# Fitting an antibody to a cobalt-precorrin methyltransferase

The site on cobalt-precorrin-6y C5-methyltransferase, from Enterobacteriaceae, poses a mixed chemical problem. An acidic loop lies near basic side chains, a strand bearing aromatic rings, and short helices with exposed nonpolar groups. A binder has to accommodate all of these at once, since covering a charge without offering it a partner is costly. Every structure and every outcome described here is computed, not measured.

Target sequence: MIPGISAVQYLCARAGIDMNDMWLTSSHGRAVSFDALAAHRKVAMVTDGRCGPREIAAQLMARGKGHRWMVIGENLAMENERIHWLPVSAVEDEYEMNAVVILDER

Starting antibody Fv: VH: QVQLQQPGAELVKPGASVKLSCKASGYTYTSNAIHWVKQRPGRGLEWIGRIYPKSGTTAYNEKFKSKATLQVDKPSSTAYMQLSSLTSEDSAVYYCARGDDRYRVTFAYWGQGTTLTVSS VL: QAVVTQESALTTSPGETVTLTCRSSTGAVTESNYANWVQEKPDHLFTGLIGGTSNRIPGVPARFSGSLIGDKAALTITGGQTEDEAIYFCALIYNFEWVFGGGTKLTVL

Folding the sequences together gives this model.
Amino acid sequence: MIPGISAVQYLCARAGIDMNDMWLTSSHGRAVSFDALAAHRKVAMVTDGRCGPREIAAQLMARGKGHRWMVIGENLAMENERIHWLPVSAVEDEYEMNAVVILDER
Amino acid sequence: QVQLQQPGAELVKPGASVKLSCKASGYTYTSNAIHWVKQRPGRGLEWIGRIYPKSGTTAYNEKFKSKATLQVDKPSSTAYMQLSSLTSEDSAVYYCARGDDRYRVTFAYWGQGTTLTVSS
Amino acid sequence: QAVVTQESALTTSPGETVTLTCRSSTGAVTESNYANWVQEKPDHLFTGLIGGTSNRIPGVPARFSGSLIGDKAALTITGGQTEDEAIYFCALIYNFEWVFGGGTKLTVL
Repeated sequence: MIPGISAVQYLCARAGIDMNDMWLTSSHGRAVSFDALAAHRKVAMVTDGRCGPREIAAQLMARGKGHRWMVIGENLAMENERIHWLPVSAVEDEYEMNAVVILDER
Repeated sequence: QVQLQQPGAELVKPGASVKLSCKASGYTYTSNAIHWVKQRPGRGLEWIGRIYPKSGTTAYNEKFKSKATLQVDKPSSTAYMQLSSLTSEDSAVYYCARGDDRYRVTFAYWGQGTTLTVSS
Repeated sequence: QAVVTQESALTTSPGETVTLTCRSSTGAVTESNYANWVQEKPDHLFTGLIGGTSNRIPGVPARFSGSLIGDKAALTITGGQTEDEAIYFCALIYNFEWVFGGGTKLTVL
């Protein structure tokens, strides 16, 4: 699997998420603007060990966005692929290589 | 099938510490956290915290942060909860439980619990 | 800390439908609280039934269903059986921490 935009496109296809009006970003190798993340209705990114799903969830909670959902794709297109649909408040802190989509509602 | 084995009972004196075990067995394709839950008669269930077996990463209910310490021993597939400075308020049944994220169930499989009696 | 409230006790008869509820002190229960339902039978036998509001583990009888009804999470037992006599706990997540309800003792007569 090629990281970045390809992983996000794959996750959206697998999860049935349309990419209209999606803000695409990446935590890999650069700082993430959590204010921008919280301001966009639909956000997608590839994450890394410095800023994973739990850190993103905590930052969204801090900004009053705990009602939102996170779709987490672990090991996309590999034998051990897992796709999670979680409210932000239930995001765990241990995930393999992943990409995420953040949505206002299911 | 997932099985969680706990000793049936522990008797300890006030002021002491105890280390409760939870041995996991069975075949699983997922890495799910082991949760710990306290049950006292008439008081329902209280979530204490959880630990990931792979990494040893923990999270705690704020109420229990100074009381409980969670650990894992990967080779034996055994999770441990240490309770310190025991008082009669710590007398309870303590369960370990494991999730099954394939079905979005956090408290899917349970041990039979360890009855802890703190008595002088 | 949030308080999760359940009926203390309910009585039903074999074949009847009964609904147990799970109320949050902080407001309406939503999908974001990721409700779990757990059954306790005698000798501390705990079994997970439902998670994420409505998701049932394979092996749990289809008569058990989870939902949101009004401002509460709900466990509905459609066509209850005598073996369903048990204590039922719900759990809700708040800011990454779980809170259990006090449990409902279901009696099947």

HC and LC mark the antibody's heavy and light chains, each numbered sequentially. Each design is made from the running best and compared with it, beginning with the starting antibody.

## Contacts around the site

The first design is HC K54Y/D101N/R104K. HC K54 forms a salt bridge with target E96, HC D101 pairs with target R82 and rests on H84, and HC R104 lies against target W85. The result is a large predicted loss. No reliable pose emerges, plausibly because the substitutions remove charge pairs on different parts of the site, though their effects cannot be separated.

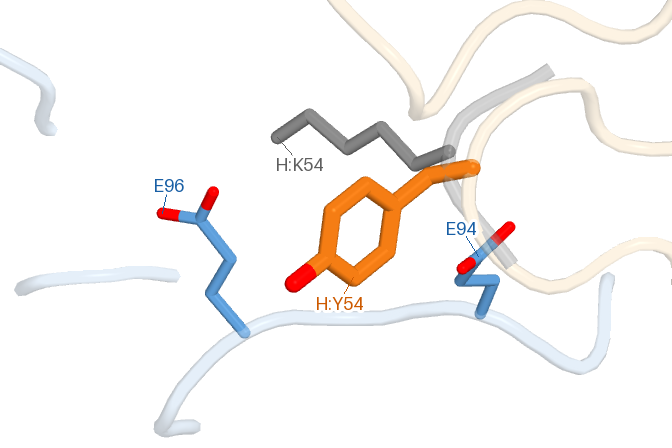
HC K54Y near target E94 and E96, with the old side chain gray, the new one orange and target residues blue. Each close-up shows one of several predicted models, with close polar atoms joined by dashes; the text counts only contacts that most of the models share.

Next, HC R50L joins LC I93L/N95L. HC R50 bridges to target E92 and D93 despite lying near the like-charged target R54. LC I93 touches target S89 and A90, and LC N95 touches target M61. This design ranks far lower, and its placement is uncertain. Leucine cannot balance the acidic loop as arginine does, which may be part of the cause.

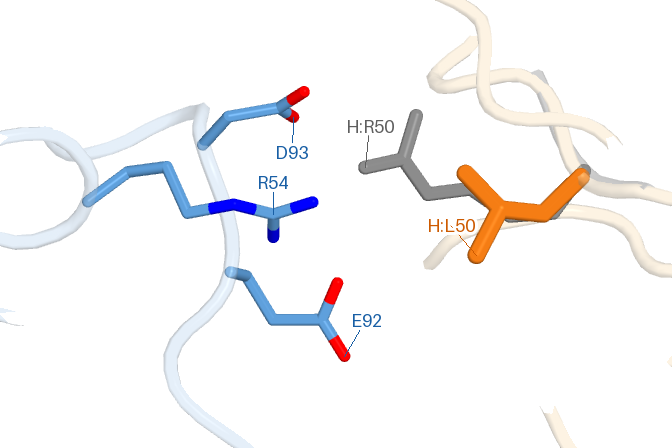
HC R50L, laid onto the earlier pose, with target R54, E92 and D93.

HC Y52F with LC Y34E/F96L alters three aromatic residues. HC Y52 hydrogen-bonds to target E92 and lies along E92 to E94. LC Y34 covers target L86, P87 and A90, while LC F96 nestles among target R54, A57, A58, M61 and S89. A large predicted loss follows, without a dependable pose. Losing a hydroxyl, shrinking a hydrophobic side chain and putting a charge on nonpolar surface could each contribute.

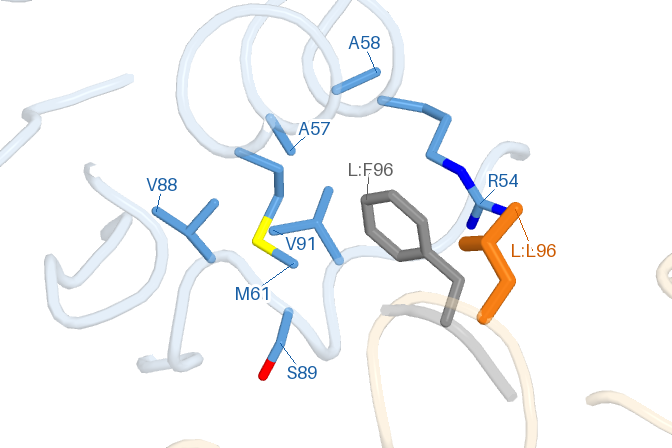
LC F96L, laid onto the earlier pose, among target R54, A57, A58, M61 and S89.

## CDR-H3 and the target strand

In HC T57H/D101Q with LC I93P, the outgoing threonine grazes target D93 and E94, the aspartate contacts target R82 and H84, and the isoleucine rests on target S89 and A90. The ranking is essentially unchanged, and the running best stays. HC Q101 hydrogen-bonds to target H84 and touches E92, while HC H57 and LC P93 make only faint contact. HC Y52 gains a hydrogen bond to the target D93 backbone, and HC R50 loses its bridge to target E92. These changes may offset one another, and the salt bridge to target R82 appears dispensable in this combination.

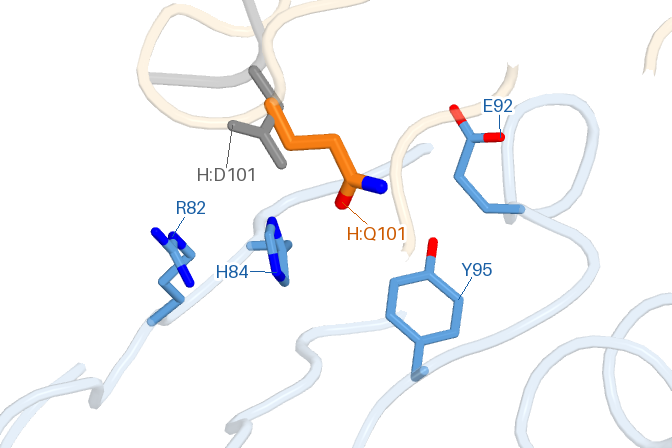
HC D101Q with target R82, H84, E92 and Y95.

HC R102I is a single substitution of an arginine that lies against target R82. It brings a large predicted gain and becomes the running best. The isoleucine keeps that contact, so the likely benefit is packing without one positive charge pressing on another. HC Y52 and R50 shift as they did in the previous design, which gained nothing, making those shifts a weaker explanation.

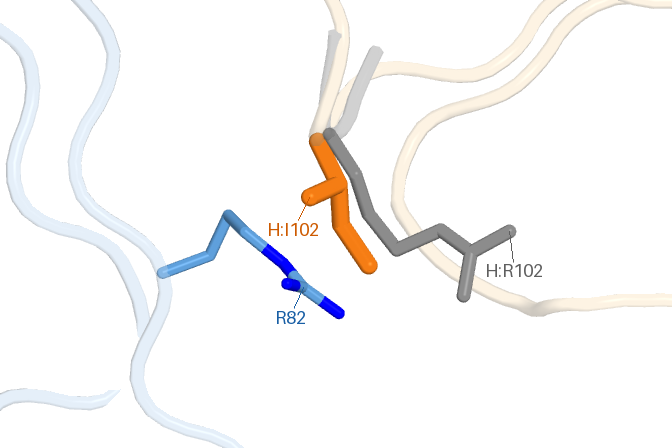
HC R102I beside target R82.

HC Y103Q comes with LC S32T/I93V. HC Y103 has no steady partner, LC S32 hydrogen-bonds to the target G66 backbone and, through its own backbone, to S89, and LC I93 now only brushes target S89 and A90. The design ranks higher, and all three substitutions carry forward.

HC Q103 lies against target H84, L86, E92 and Y95, hydrogen-bonding to Y95. LC T32 keeps the S89 bond and touches target H67 and P87, while LC V93 settles onto target S89 and A90. Elsewhere, HC Y29 reaches target E74 and R82, and LC E31 leaves target W69. The newly engaged glutamine is an appealing explanation, but the credit belongs to the group.

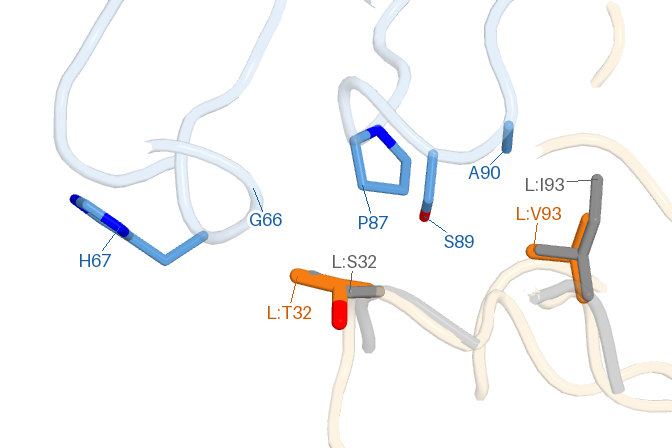
LC S32T/I93V with target G66, H67, P87, S89 and A90.

## The aromatic side chains and their neighbors

HC Y52R/A59G is paired with LC Y34T. HC Y52 packs and hydrogen-bonds along target E92 to E94, HC A59 grazes target D93, and LC Y34 covers target L86, P87 and A90. The predicted loss is large. HC R52 bonds to the target E92 backbone but sits close to target R54, and HC G59 has no steady contact. LC T34 no longer reaches target L86, and HC Y29 loses target E74 and H84. Repulsion and reduced packing probably outweigh several new polar contacts with the acidic loop.

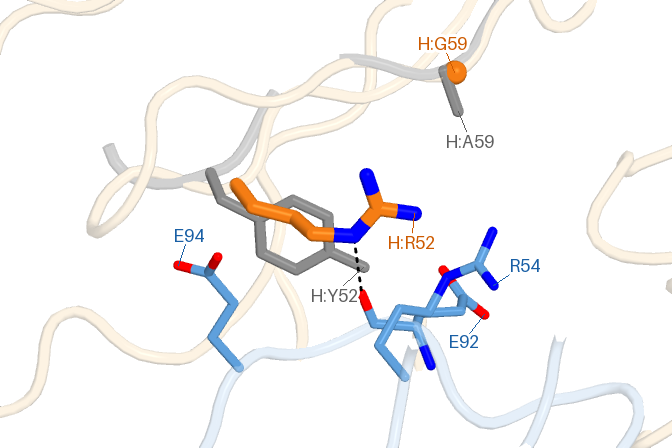
HC Y52R/A59G near target R54, E92 and E94, with the old binder laid onto the new pose.

The design HC Y29L with LC Y34D/N95G also involves that LC tyrosine on target L86, P87 and A90. HC Y29 hydrogen-bonds to target E74 and touches R82 and H84, and LC N95 contacts target M61. It ranks far lower and yields no trustworthy pose. Each new side chain is smaller, and aspartate seems poorly suited to the nonpolar surface under LC Y34.

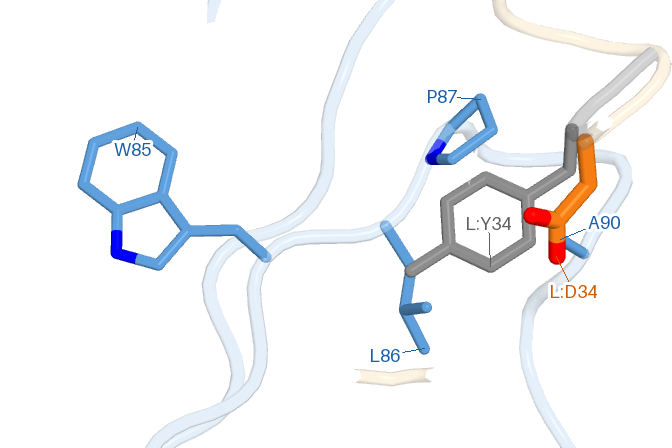
LC Y34D, laid onto the earlier pose, with target W85, L86, P87 and A90.

HC S31Y/Y52F/D101N replaces a serine that hydrogen-bonds to target E96, the tyrosine bonded to target E92 and the D93 backbone, and the aspartate paired with target R82. The outcome is a large predicted loss, with the binding position unresolved. Disturbing several polar contacts together may be responsible, as may the extra bulk at HC position 31.

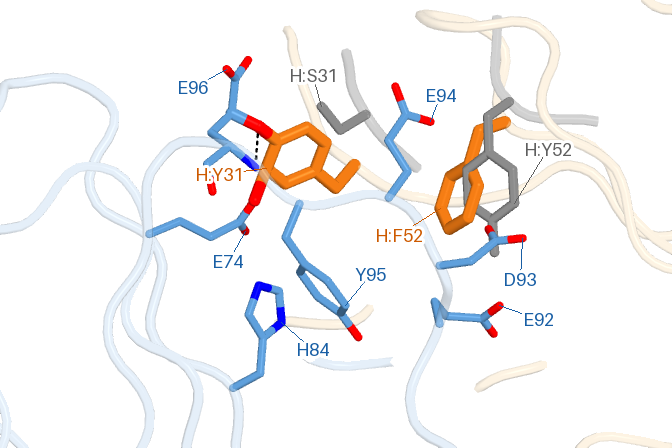
HC Y52F and S31Y near target E92, D93, E94 and E96.

LC F96L now appears alone. The phenylalanine contacts target R54, A57, A58, M61 and S89, and shares a backbone hydrogen bond with S89. The design ranks far lower, with no convincing pose. Leucine is also hydrophobic and keeps the same backbone, so this hollow between helices probably depends on the ring's size and flat shape. This substitution alone could account for the earlier loss in which it took part.

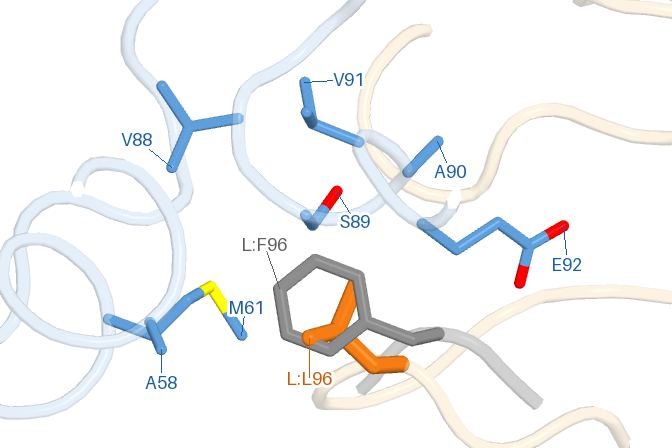
LC F96L with target A58, M61, V88 and S89.

HC D101E with LC Y34E/N55Q changes the partner of target R82, the ring over target L86, P87 and A90, and an asparagine that skims target R106. The prediction is a large loss. HC E101 keeps only a backbone hydrogen bond to target R82, LC E34 loses target L86, and LC Q55 has no steady partner. HC Y29 also leaves target E74 and H84. As with threonine at LC position 34, reduced coverage of nonpolar surface is a plausible cause, though it is not isolated.

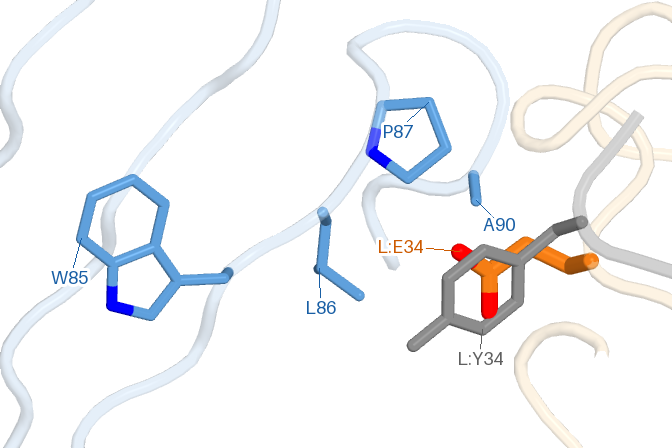
LC Y34E with target W85, L86, P87 and A90.

## The acidic loop and the helical patch

In HC A33S/S55F/A59S, the two original alanines lightly touch target E92 and D93, respectively, and the original serine hydrogen-bonds to target E94. A predicted gain makes this the running best. HC S33 now hydrogen-bonds to target E92, HC S59 does the same with target D93, and HC F55 lies against target E94. HC R50 and T57 add packing on target D93, and HC S31 bonds to target R82, although HC Y29 loses target E74 and H84. Small hydroxyls likely satisfy the carboxylates without crowding them, but the share of each substitution is unknown.

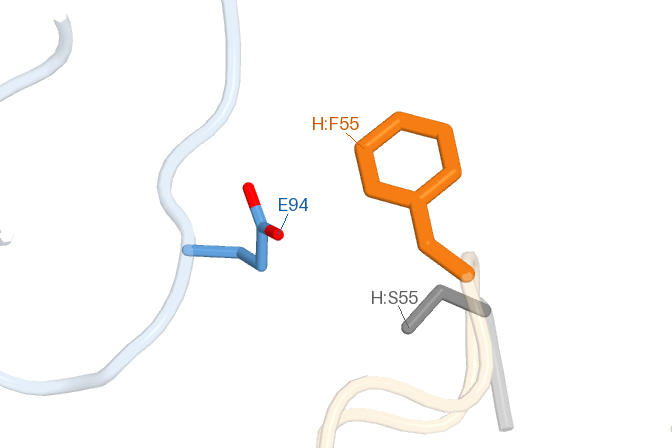
HC S55F beside target E94.

HC Y52F/T57I is combined with LC V93A. By now HC Y52 simply rests on target E94, HC T57 touches target D93 and E94 and hydrogen-bonds to the latter, and LC V93 contacts target S89 and A90. This combination ranks far lower and cannot be placed reliably. Removing hydroxyls beside the acidic loop and trimming the valine may both hurt.

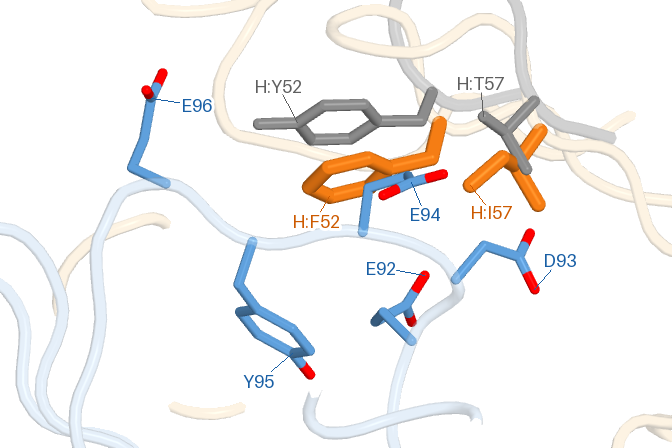
HC T57I and Y52F, laid onto the earlier pose, along target E92 to E96.

HC K54H/S59R with LC E31F replaces the salt bridge partner of target E96, the serine bonded to target D93, and a glutamate that is again touching target W69. A large predicted loss results, with no settled pose. Histidine is shorter than lysine and mostly neutral, and arginine may be too large for the serine's place despite its complementary charge.

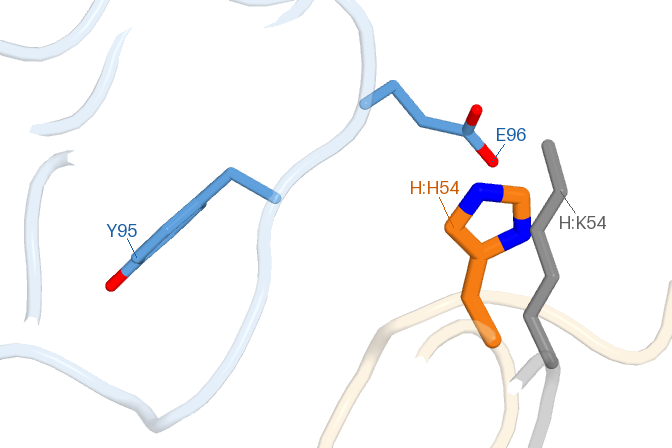
HC K54H, laid onto the earlier pose, with target Y95 and E96.

LC F96Y adds just a hydroxyl to the ring seated among target R54, A57, A58, M61 and S89. It ranks far lower, and the pose becomes uncertain. Taken with the leucine result, this suggests a closely fitted hollow that needs the ring but has no room or partner for an added polar group.

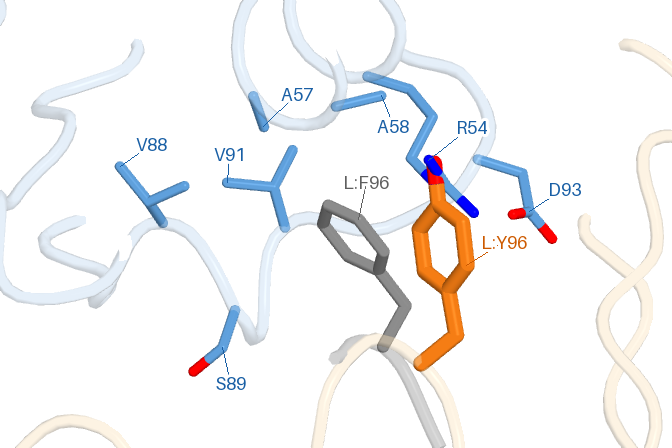
LC F96Y, laid onto the earlier pose, among target R54, A57, A58, V88 and S89.

HC T58D/S59R/D101W changes a threonine grazing target D93, the serine bonded to that same residue, and an aspartate now only skimming target R82 and H84. The predicted loss is large, and no firm pose is found. An added acid could repel target D93, while arginine and tryptophan could crowd the interface.

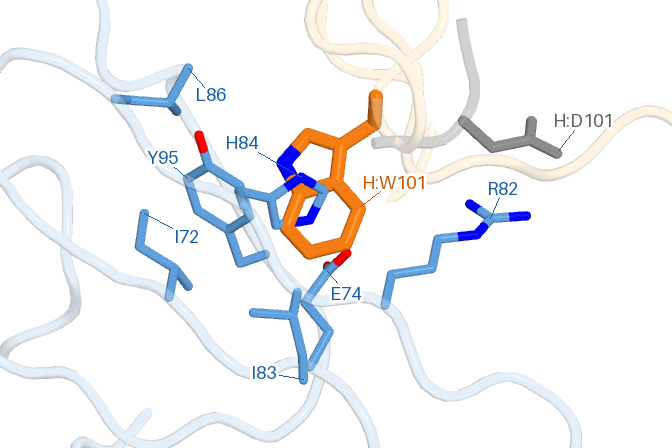
HC D101W, laid onto the earlier pose, near target E74, R82, H84 and Y95.

HC T58R/I102L comes with LC V93Y. HC T58 lightly touches target D93, HC I102 hydrogen-bonds through its backbone to target H84, and LC V93 rests on target S89 and A90. The design ranks far lower, without a credible pose. Tyrosine may overfill the valine's space, but the contacts do not single out a cause.

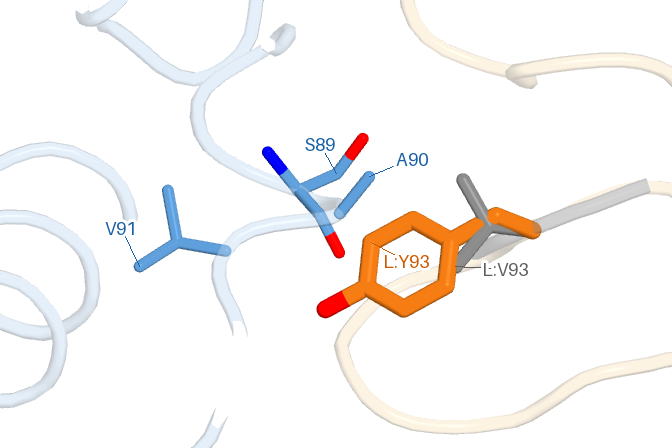
LC V93Y, laid onto the earlier pose, with target S89, A90 and V91.

## The assembled interface

The overall best design carries HC A33S/S55F/A59S/R102I/Y103Q and LC S32T/I93V. It ranks far higher than the start, and its interface is predicted with confidence.

Final sequence: VH: QVQLQQPGAELVKPGASVKLSCKASGYTYTSNSIHWVKQRPGRGLEWIGRIYPKFGTTSYNEKFKSKATLQVDKPSSTAYMQLSSLTSEDSAVYYCARGDDIQRVTFAYWGQGTTLTVSS VL: QAVVTQESALTTSPGETVTLTCRSSTGAVTETNYANWVQEKPDHLFTGLIGGTSNRIPGVPARFSGSLIGDKAALTITGGQTEDEAIYFCALVYNFEWVFGGGTKLTVL

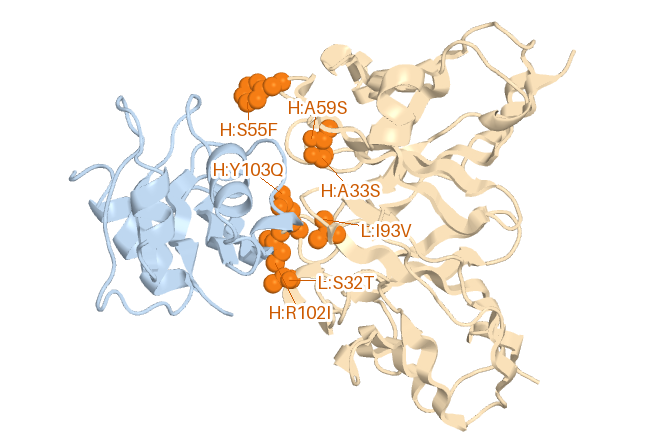
The final complex, with the target pale blue, the binder pale orange and side chains that differ from the start as orange spheres.

The clearest preferences come from single substitutions. The predictions favor phenylalanine at LC position 96, in the hollow by target A57, A58 and M61, over both leucine and tyrosine. At HC position 102, near target R82 and H84, they favor nonpolar isoleucine over arginine.

The remaining preferences rest on grouped substitutions and are less certain. Along target E92 to E96, the predictions favor positive charges at HC R50 and K54, small hydroxyls at HC S33, T57 and S59, and rings at HC Y52 and F55 against target E94. They also favor HC Q103 reaching target Y95, LC Y34 covering target L86 and P87, and compact, branched LC T32 and V93 beside target S89.

The predictions argue against placing arginine where it meets target R82 or R54 without an acidic partner, against small or acidic replacements for LC Y34, and against bulky side chains at HC position 59 or LC position 93.